# Designing a minibinder against a Marinilabiliaceae lipocalin-like protein

The target was a lipocalin-like domain-containing protein from Marinilabiliaceae.

Target sequence: MENVNGFWRFNEEFDYGRKVGEVRLFQDGEDISGILVFKEWDENEEFIMVRCHLEGSLKGNKLEFKDLKTKLLLGKEGDEYLPESREGVINELGQIVGSTIDAEGVSGIFVMERYK

Starting minibinder sequence: MLEVIMRLGDHTRTIRIDIDDDIKVTIFVREEDGIVTVNLFLDNGDSYTIVLTKDGDVVIESNVSLDNVEVIVN

Predicted complex (target, then binder):
């Protein structure tokens, strides 16, 4: 069984922006939970900061997880963050690489890398 | 007792979190774009995100109650 418990650097790219942050994953067998905190920029260099609870599963090398209980830590009037889902695989370098999924389909590509 | 001292520009803030002395804490600190962010991950599963802005504003979020948290303006 793959082991994803621990701390991960988080990067995500999408059409008009990017996210940079960190994830703490907890693993109990195939059950995954965690905390994701990130800063997200749009094409205008404005940004928000978001803290999410995570819930998901690990089956083989495939990790699936979704945002729960999202909180906007910093933002301007009218900003909001809608929960997204992510699915990825653990590659031979030990990174988790995958897609971010919203109501309209795949919205972005993410990479998670272990901290030392 | 955990104390976090954050300084950005002319602002200093001390955040005190009343936790047991034997709890291990993993700390991530990021300073960029005019903000300081501290993520505290306790080995009991509790976590705190603390943000200090250039305006001196402090934002704290957690997966647990903030009753044990005090913010001090220095």
């Amino acid at each position: 069984m793959e082991n994803v418990n621990g701390f991960w650097r988080f990067n995500e790219e999408f059409d008009y922006g990017r996210k940079v942050g960190e994830v703490r994953l907890f693993q109990d067998g195939e059950d995954i939970s965690g905390i994701l905190v990130f800063k997200e920029w749009d094409e205008n260099e404005e940004f928000i900061m978001v803290r999410c609870h995570l819930e998901g599963s690990l089956k083989g090398n495939k990790l699936e997880f979704k945002d729960l209980k999202t909180k906007l830590l910093l933002g301007k009037e009218g900003d909001e963050y809608l929960p997204e889902s992510r699915e990825g695989v653990i590659n031979e370098l030990g990174q988790i690489v995958g897609s971010t999924i919203d109501a309209e389909g795949v919205s972005g590509i993410f990479v998670m890398e272990r901290y030392k | 007792m955990l104390e976090v001292i954050m300084r950005l520009g002319d602002h200093t803030r001390t955040i005190r979190i009343d936790i047991d002395d034997d709890i291990k804490v993993t700390i991530f600190v990021r300073e960029e774009d005019g903000i300081v962010t501290v993520n505290l991950f306790l080995d009991n599963g509790d976590s705190y995100t603390i943000v200090l802005t250039k305006d001196g504003d402090v934002v704290i979020e957690s997966n647990v109650s903030l009753d044990n948290v005090e913010v001090i303006v220095n």

Every structure and outcome described here was predicted by computation, and none was measured.

## Variant 1: Asp33 to Asn

Mutating binder Asp33 to Asn was expected to hurt, so the starting design remained the incumbent, the best design so far. The loop aspartate had formed a salt bridge with target Lys39 and packed against that lysine and target Phe47. Asparagine kept only a hydrogen bond to the lysine. Since the two side chains are similar in shape, the lost charge was a plausible cause.

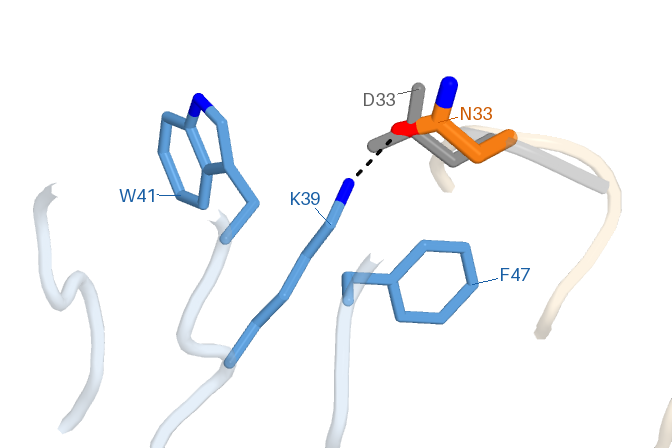
Asp33 to Asn, with the old side chain in gray, the new one in orange, and target Lys39, Trp41 and Phe47 in blue. Here and below, any dashes link polar atoms that lie close in one sampled model; the text follows the consensus of the predictions, so the two can differ.

## Variant 2: Ile5 to Thr, Thr26 to Pro, Glu61 to Asp

Together, Ile5 to Thr, Thr26 to Pro and Glu61 to Asp were expected to help, and this variant became the incumbent. Binder position 5 made no steady target contact, while Pro26 lay against target Phe7 as threonine had. The clearest change came in strand 6, where the shorter Asp61 moved its salt bridge from target Lys71 to target Arg51. Arginine pairs well with a carboxylate, but no single mutation could be credited.

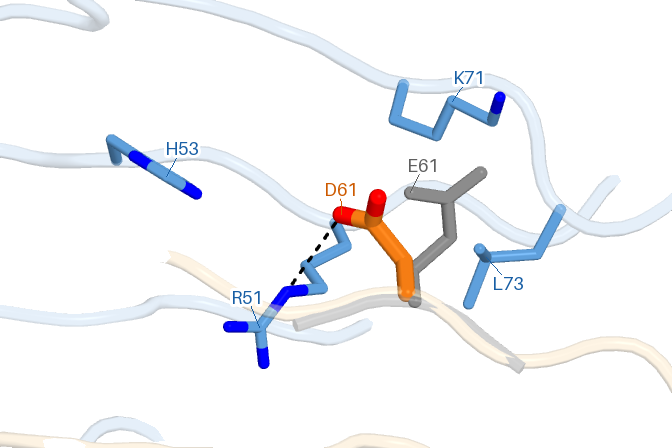
Glu61 to Asp, with target Arg51, His53, Lys71 and Leu73.

## Variant 3: Ile35 to Thr

Binder Ile35 to Thr was expected to make little difference and was not kept. In strand 4, isoleucine had touched target Phe47 and Leu74. Threonine, also β-branched but bearing a hydroxyl, packed against target Phe47 and Met49 and hydrogen-bonded to target Lys39. However, binder Glu32 and Asp33 lost their salt bridges to that lysine, so gains and losses may have cancelled.

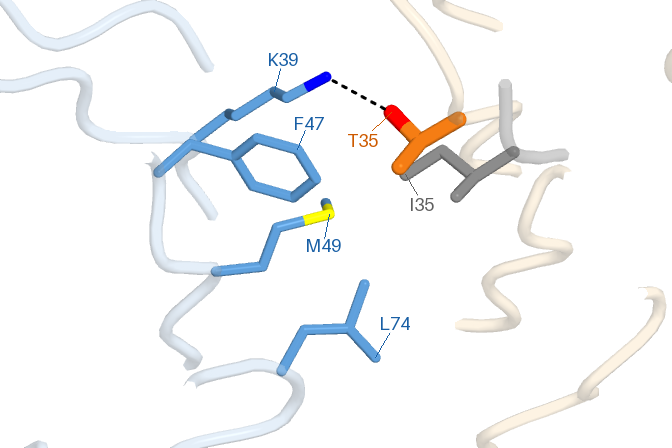
Ile35 to Thr, with target Lys39, Phe47, Met49 and Leu74.

## Variant 4: Phe28 to Ile

Replacing Phe28 with Ile was expected to help, giving a new incumbent. The ring in binder strand 3 had rested on target Phe7 and Tyr115. Isoleucine kept the tyrosine contact and met target Glu22 instead of Phe7. This exchange did not clearly explain the gain, though a compact side chain that favors β-strands may have fitted better.

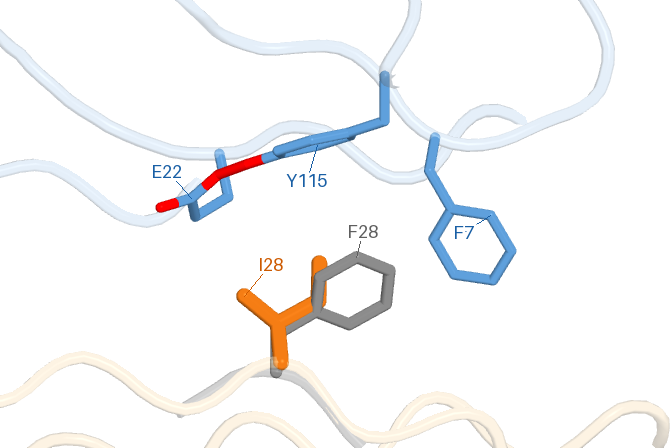
Phe28 to Ile, with target Phe7, Glu22 and Tyr115.

## Variant 5: Glu32 to Asp, Ile35 to Thr, Val69 to Ile

The combination of Glu32 to Asp, Ile35 to Thr and Val69 to Ile was expected to help, and all three were carried forward. Binder Asp32 kept the salt bridge to target Lys39 and now packed against it, while Thr35 added a hydrogen bond to the same lysine. Binder Asp33 lost its own bridge, and Ile69 had no steady target contact. Because Thr35 alone had been neutral, the gain probably involved at least one of the other mutations.

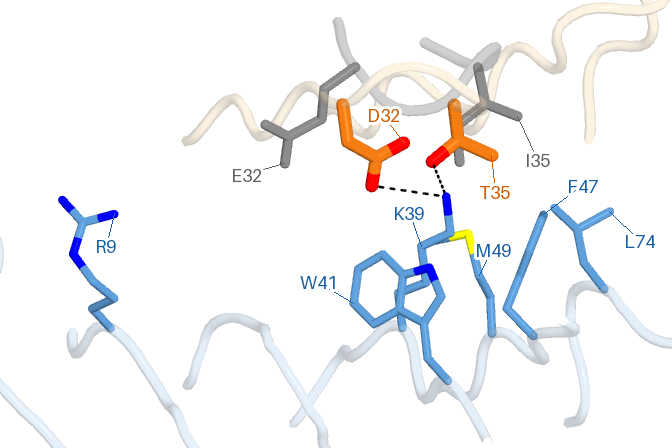
Ile35 to Thr and Glu32 to Asp, with target residues including Lys39, Trp41, Phe47 and Met49.

## Variant 6: Pro26 to Lys, Arg30 to Tyr, Thr37 to Ser

Pro26 to Lys, Arg30 to Tyr and Thr37 to Ser were jointly expected to hurt, and the incumbent stood. Binder Lys26 still touched target Phe7. In strand 3, Tyr30 packed against target Val20 and Trp41 but could not replace the arginine's salt bridge to target Glu22. Ser37, lacking threonine's methyl group, only grazed target Met49. Either loss could have contributed.

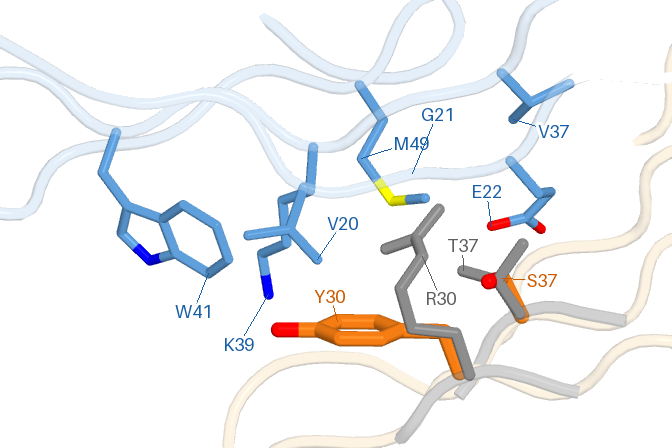
Arg30 to Tyr and Thr37 to Ser, with target residues including Val20, Glu22, Trp41 and Met49.

## Variant 7: Ser62 to Ile

Ser62 to Ile was expected to hurt badly and was discarded. The serine, in binder strand 6, had only brushed target Arg51, yet with isoleucine the complex could not be modelled reliably. So slight a contact did not explain the result, although the larger side chain may have disturbed the strand carrying Asp61.

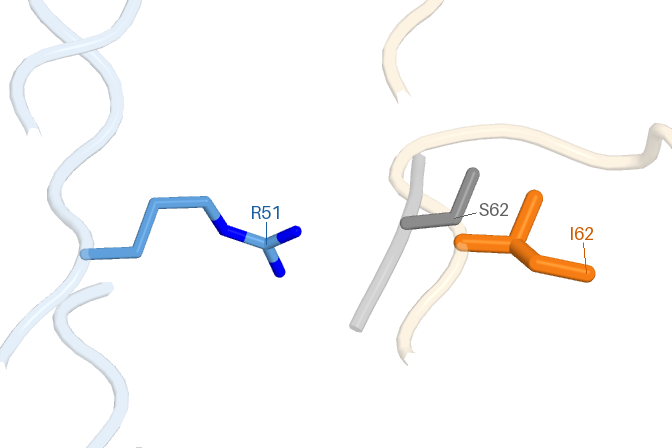
Ser62 to Ile, with target Arg51.

## Variant 8: Thr35 to Lys

With Thr35 changed to Lys, the mutation was expected to hurt severely, and the incumbent stayed. Binder Thr35 had hydrogen-bonded to target Lys39 and packed against target Phe47 and Met49. No dependable binding arrangement emerged for the variant. A long cationic side chain probably suited neither the neighboring lysine nor the nonpolar surface.

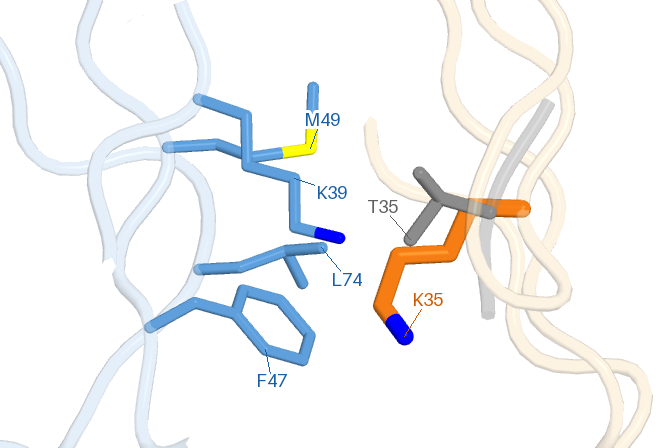
Thr35 to Lys, with target Lys39, Phe47, Met49 and Leu74.

## Variant 9: Pro26 to Leu, Asn39 to His, Val51 to Ala

Pro26 to Leu, Asn39 to His and Val51 to Ala were expected to hurt greatly as a set and were dropped. In the incumbent, binder Pro26 touched target Phe7, binder Asn39 hydrogen-bonded to target Glu22, and binder Val51 packed against target Met49. The variant could not be placed on the target with confidence. Histidine may have crowded a polar site, or alanine left a gap, but the effects could not be separated.

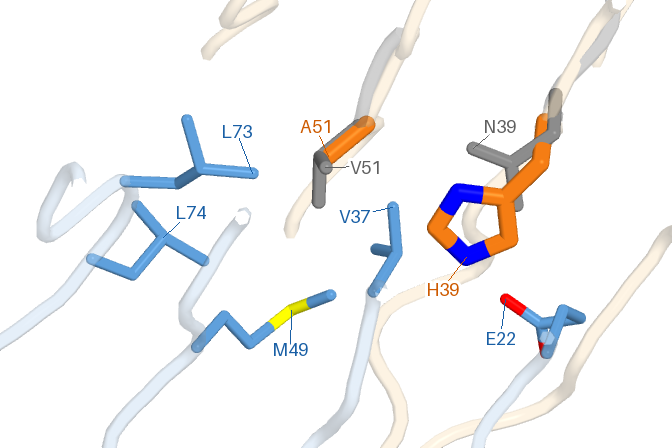
Asn39 to His and Val51 to Ala, laid onto the earlier design's pose, with target Glu22, Val37, Met49, Leu73 and Leu74.

## Variant 10: Asp32 to Lys

The charge reversal Asp32 to Lys was expected to hurt sharply and was rejected. The strand 3 salt bridge to target Lys39 vanished, leaving a backbone hydrogen bond, and binder Thr35 lost contact with target Met49. Putting a positive charge where an acid had paired with the lysine was the likely cause.

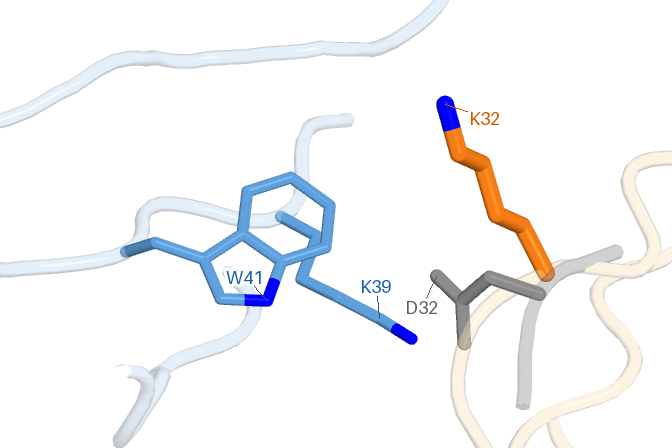
Asp32 to Lys, with target Lys39 and Trp41.

## Variant 11: Arg30 to Glu, Asp32 to Asn, Phe41 to Tyr

Combining Arg30 to Glu, Asp32 to Asn and Phe41 to Tyr was expected to hurt heavily, so none was kept. Binder Glu30 placed a negative charge near target Glu22, and binder Asn32 offered target Lys39 hydrogen bonds but no charge. In strand 4, Tyr41 retained the ring's packing and added a hydrogen bond to target Glu22. The lost salt bridges probably outweighed any benefit from that bond.

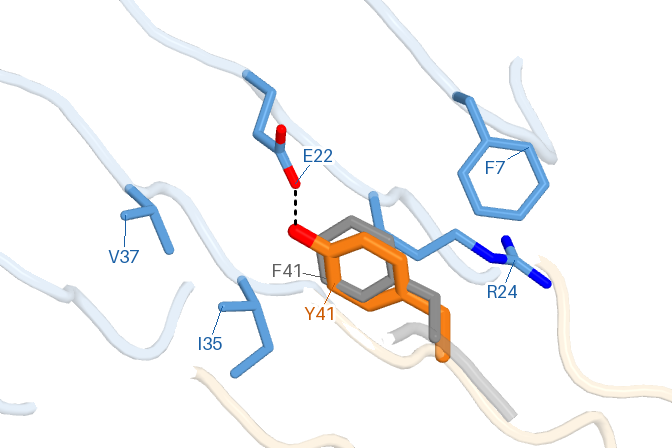
Phe41 to Tyr, with target Phe7, Glu22, Arg24, Ile35 and Val37.

## Variant 12: Arg30 to Ala

Trimming Arg30 to Ala was expected to hurt, leaving the incumbent in place. The binder arginine had lain along target Val20 and Gly21 and formed a salt bridge with target Glu22, which alanine scarcely reached. This single mutation showed that the side chain mattered in the model, probably through both its length and its charge.

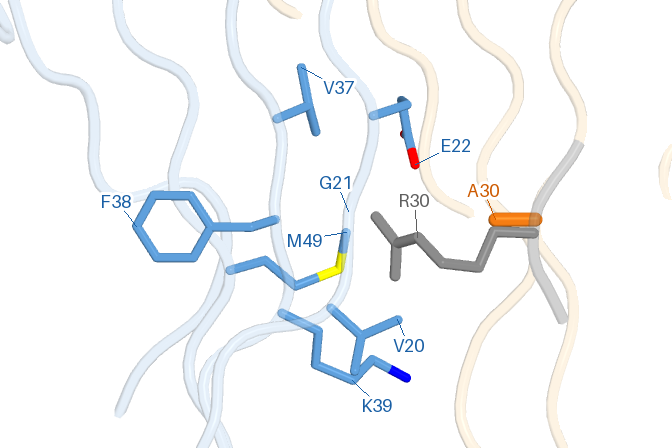
Arg30 to Ala, with target residues including Val20, Gly21 and Glu22.

## Variant 13: Ile19 to Val

Ile19 to Val was expected neither to help nor to hurt appreciably, and it was not retained. Neither side chain made steady target contact from this binder loop. Binder Thr49 stopped packing against target Arg51, apparently at little cost.

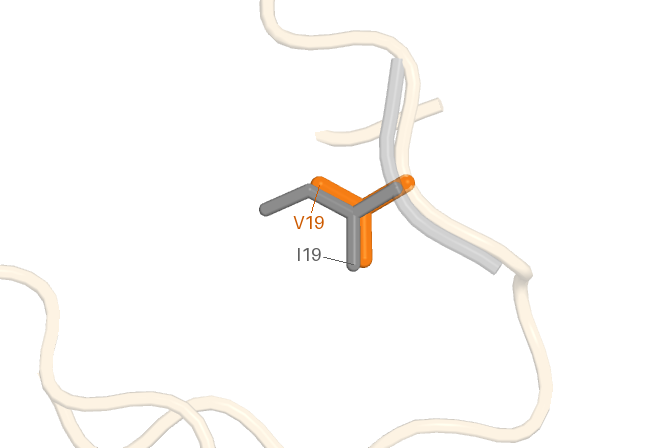
Ile19 to Val, with no target residue close enough to be drawn.

## Variant 14: Gly34 to Ser

Gly34 to Ser was expected to help, and the variant took over as incumbent. The binder's loop glycine had made only glancing contact with target Lys39. Serine hydrogen-bonded to that lysine and packed against target Phe47, while binder Asp32 kept its salt bridge. A small polar side chain seemed to fill unused space, and it may also have steadied the loop.

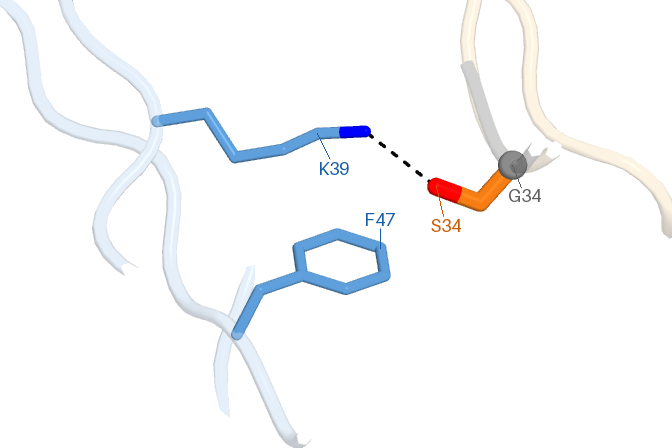
Gly34 to Ser, with target Lys39 and Phe47.

## Variant 15: Asp32 to Tyr

Substituting Tyr for Asp32 was expected to hurt a great deal, and the incumbent held. Binder Tyr32 packed against target Lys39 and Trp41 and made a backbone hydrogen bond to the lysine, but the salt bridge was gone. As with the Lys and Asn substitutions here, the result suggested that other contacts could not replace the negative charge.

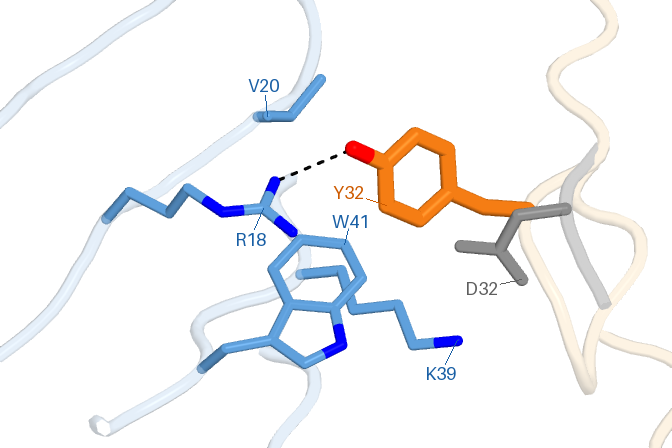
Asp32 to Tyr, with target Arg18, Val20, Lys39 and Trp41.

## Variant 16: Phe41 to Ile

Phe41 to Ile was expected to hurt and was set aside. The binder ring had packed against target Phe7, Arg24 and Ile35. Isoleucine kept the first two but exchanged target Ile35 for target Phe26. Even a new salt bridge from binder Asp43 to target Arg24 did not compensate, suggesting that a broad aromatic ring covered this patch better.

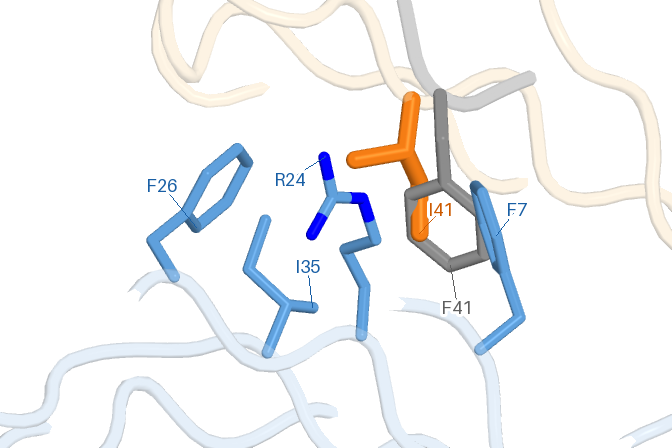
Phe41 to Ile, with target Phe7, Arg24, Phe26 and Ile35.

## Variant 17: Ile28 to Tyr, Arg30 to Glu, Thr53 to Asp

Taken together, Ile28 to Tyr, Arg30 to Glu and Thr53 to Asp were expected to hurt markedly and were not adopted. Binder Tyr28 touched target Phe7 but gave up target Glu22 and Tyr115. Binder Glu30 hydrogen-bonded to that tyrosine, yet again set like charges together at target Glu22. In strand 5, Asp53 lost most of threonine's contact with target Leu74. Repulsion was a likely contributor, though it was not isolated.

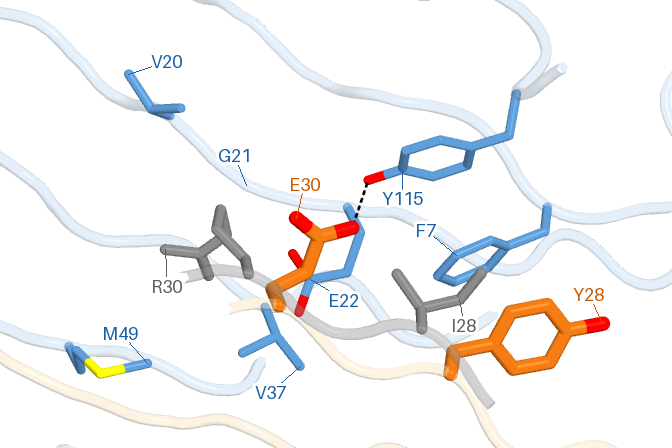
Arg30 to Glu and Ile28 to Tyr, with target residues including Phe7, Val20, Glu22 and Tyr115.

## Variant 18: Asp22 to Ser, Asp32 to Glu, Thr35 to Ile

Asp22 to Ser, Asp32 to Glu and Thr35 to Ile were expected to hurt strongly in combination, and the incumbent remained. Binder position 22 had no steady target contact, and Glu32 still formed a salt bridge with target Lys39. Binder Ile35 preserved the packing, but the hydrogen bonds from positions 34 and 35 to the lysine disappeared. Glu32 and Ile35 had served in earlier incumbents, so they may have been less compatible with Ser34, though an indirect effect of Ser22 remained possible.

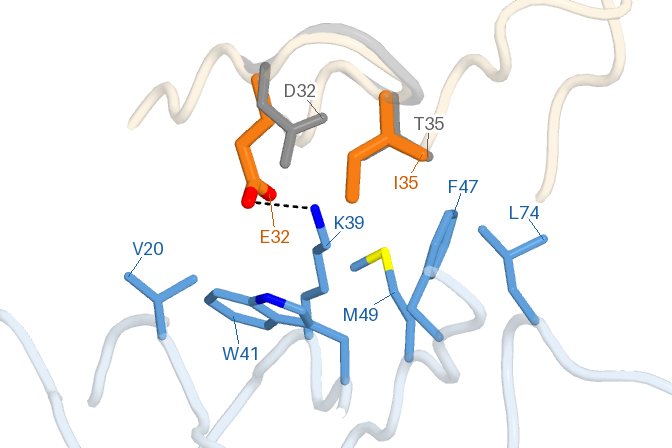
Thr35 to Ile and Asp32 to Glu, with target residues including Lys39, Trp41, Phe47 and Met49.

## The final design

Variant 14 was the best overall and was predicted to be far better than the start, with a confidently modelled interface. It carried the new binder residues Thr5, Pro26, Ile28, Asp32, Ser34, Thr35, Asp61 and Ile69.

Final sequence: MLEVTMRLGDHTRTIRIDIDDDIKVPIIVREDDSTVTVNLFLDNGDSYTIVLTKDGDVVIDSNVSLDNIEVIVN

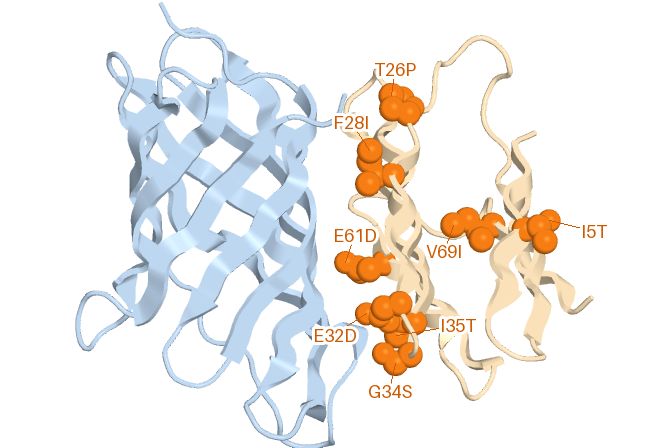
The whole final complex, with the target in pale blue, the binder in pale orange, and side chains that differ from the start as orange spheres.

## What the target wants from a binder

The predictions favored complementary charges along the target's strands. Target Lys39 was best served by an acid at binder position 32, preferably Asp, with the small hydroxyl side chains of Ser34 and Thr35 beside it. Target Glu22 paired with binder Arg30 and Asn39. Target Arg51 was met by binder Asp61, Ser47 and Thr49, although these were never tested singly.

For packing, the predictions favored compact Ile at binder position 28, against target Tyr115, and aromatic Phe at position 41, against target Phe7, Arg24 and Ile35. Binder Thr37, Val51, Thr53 and Val59 covered target Met49, Leu73 and Leu74 with short branched side chains.

The predictions argued against removing the charge at binder position 30 or 32, placing like charges near target Glu22 or Lys39, and enlarging binder Ser62 to Ile.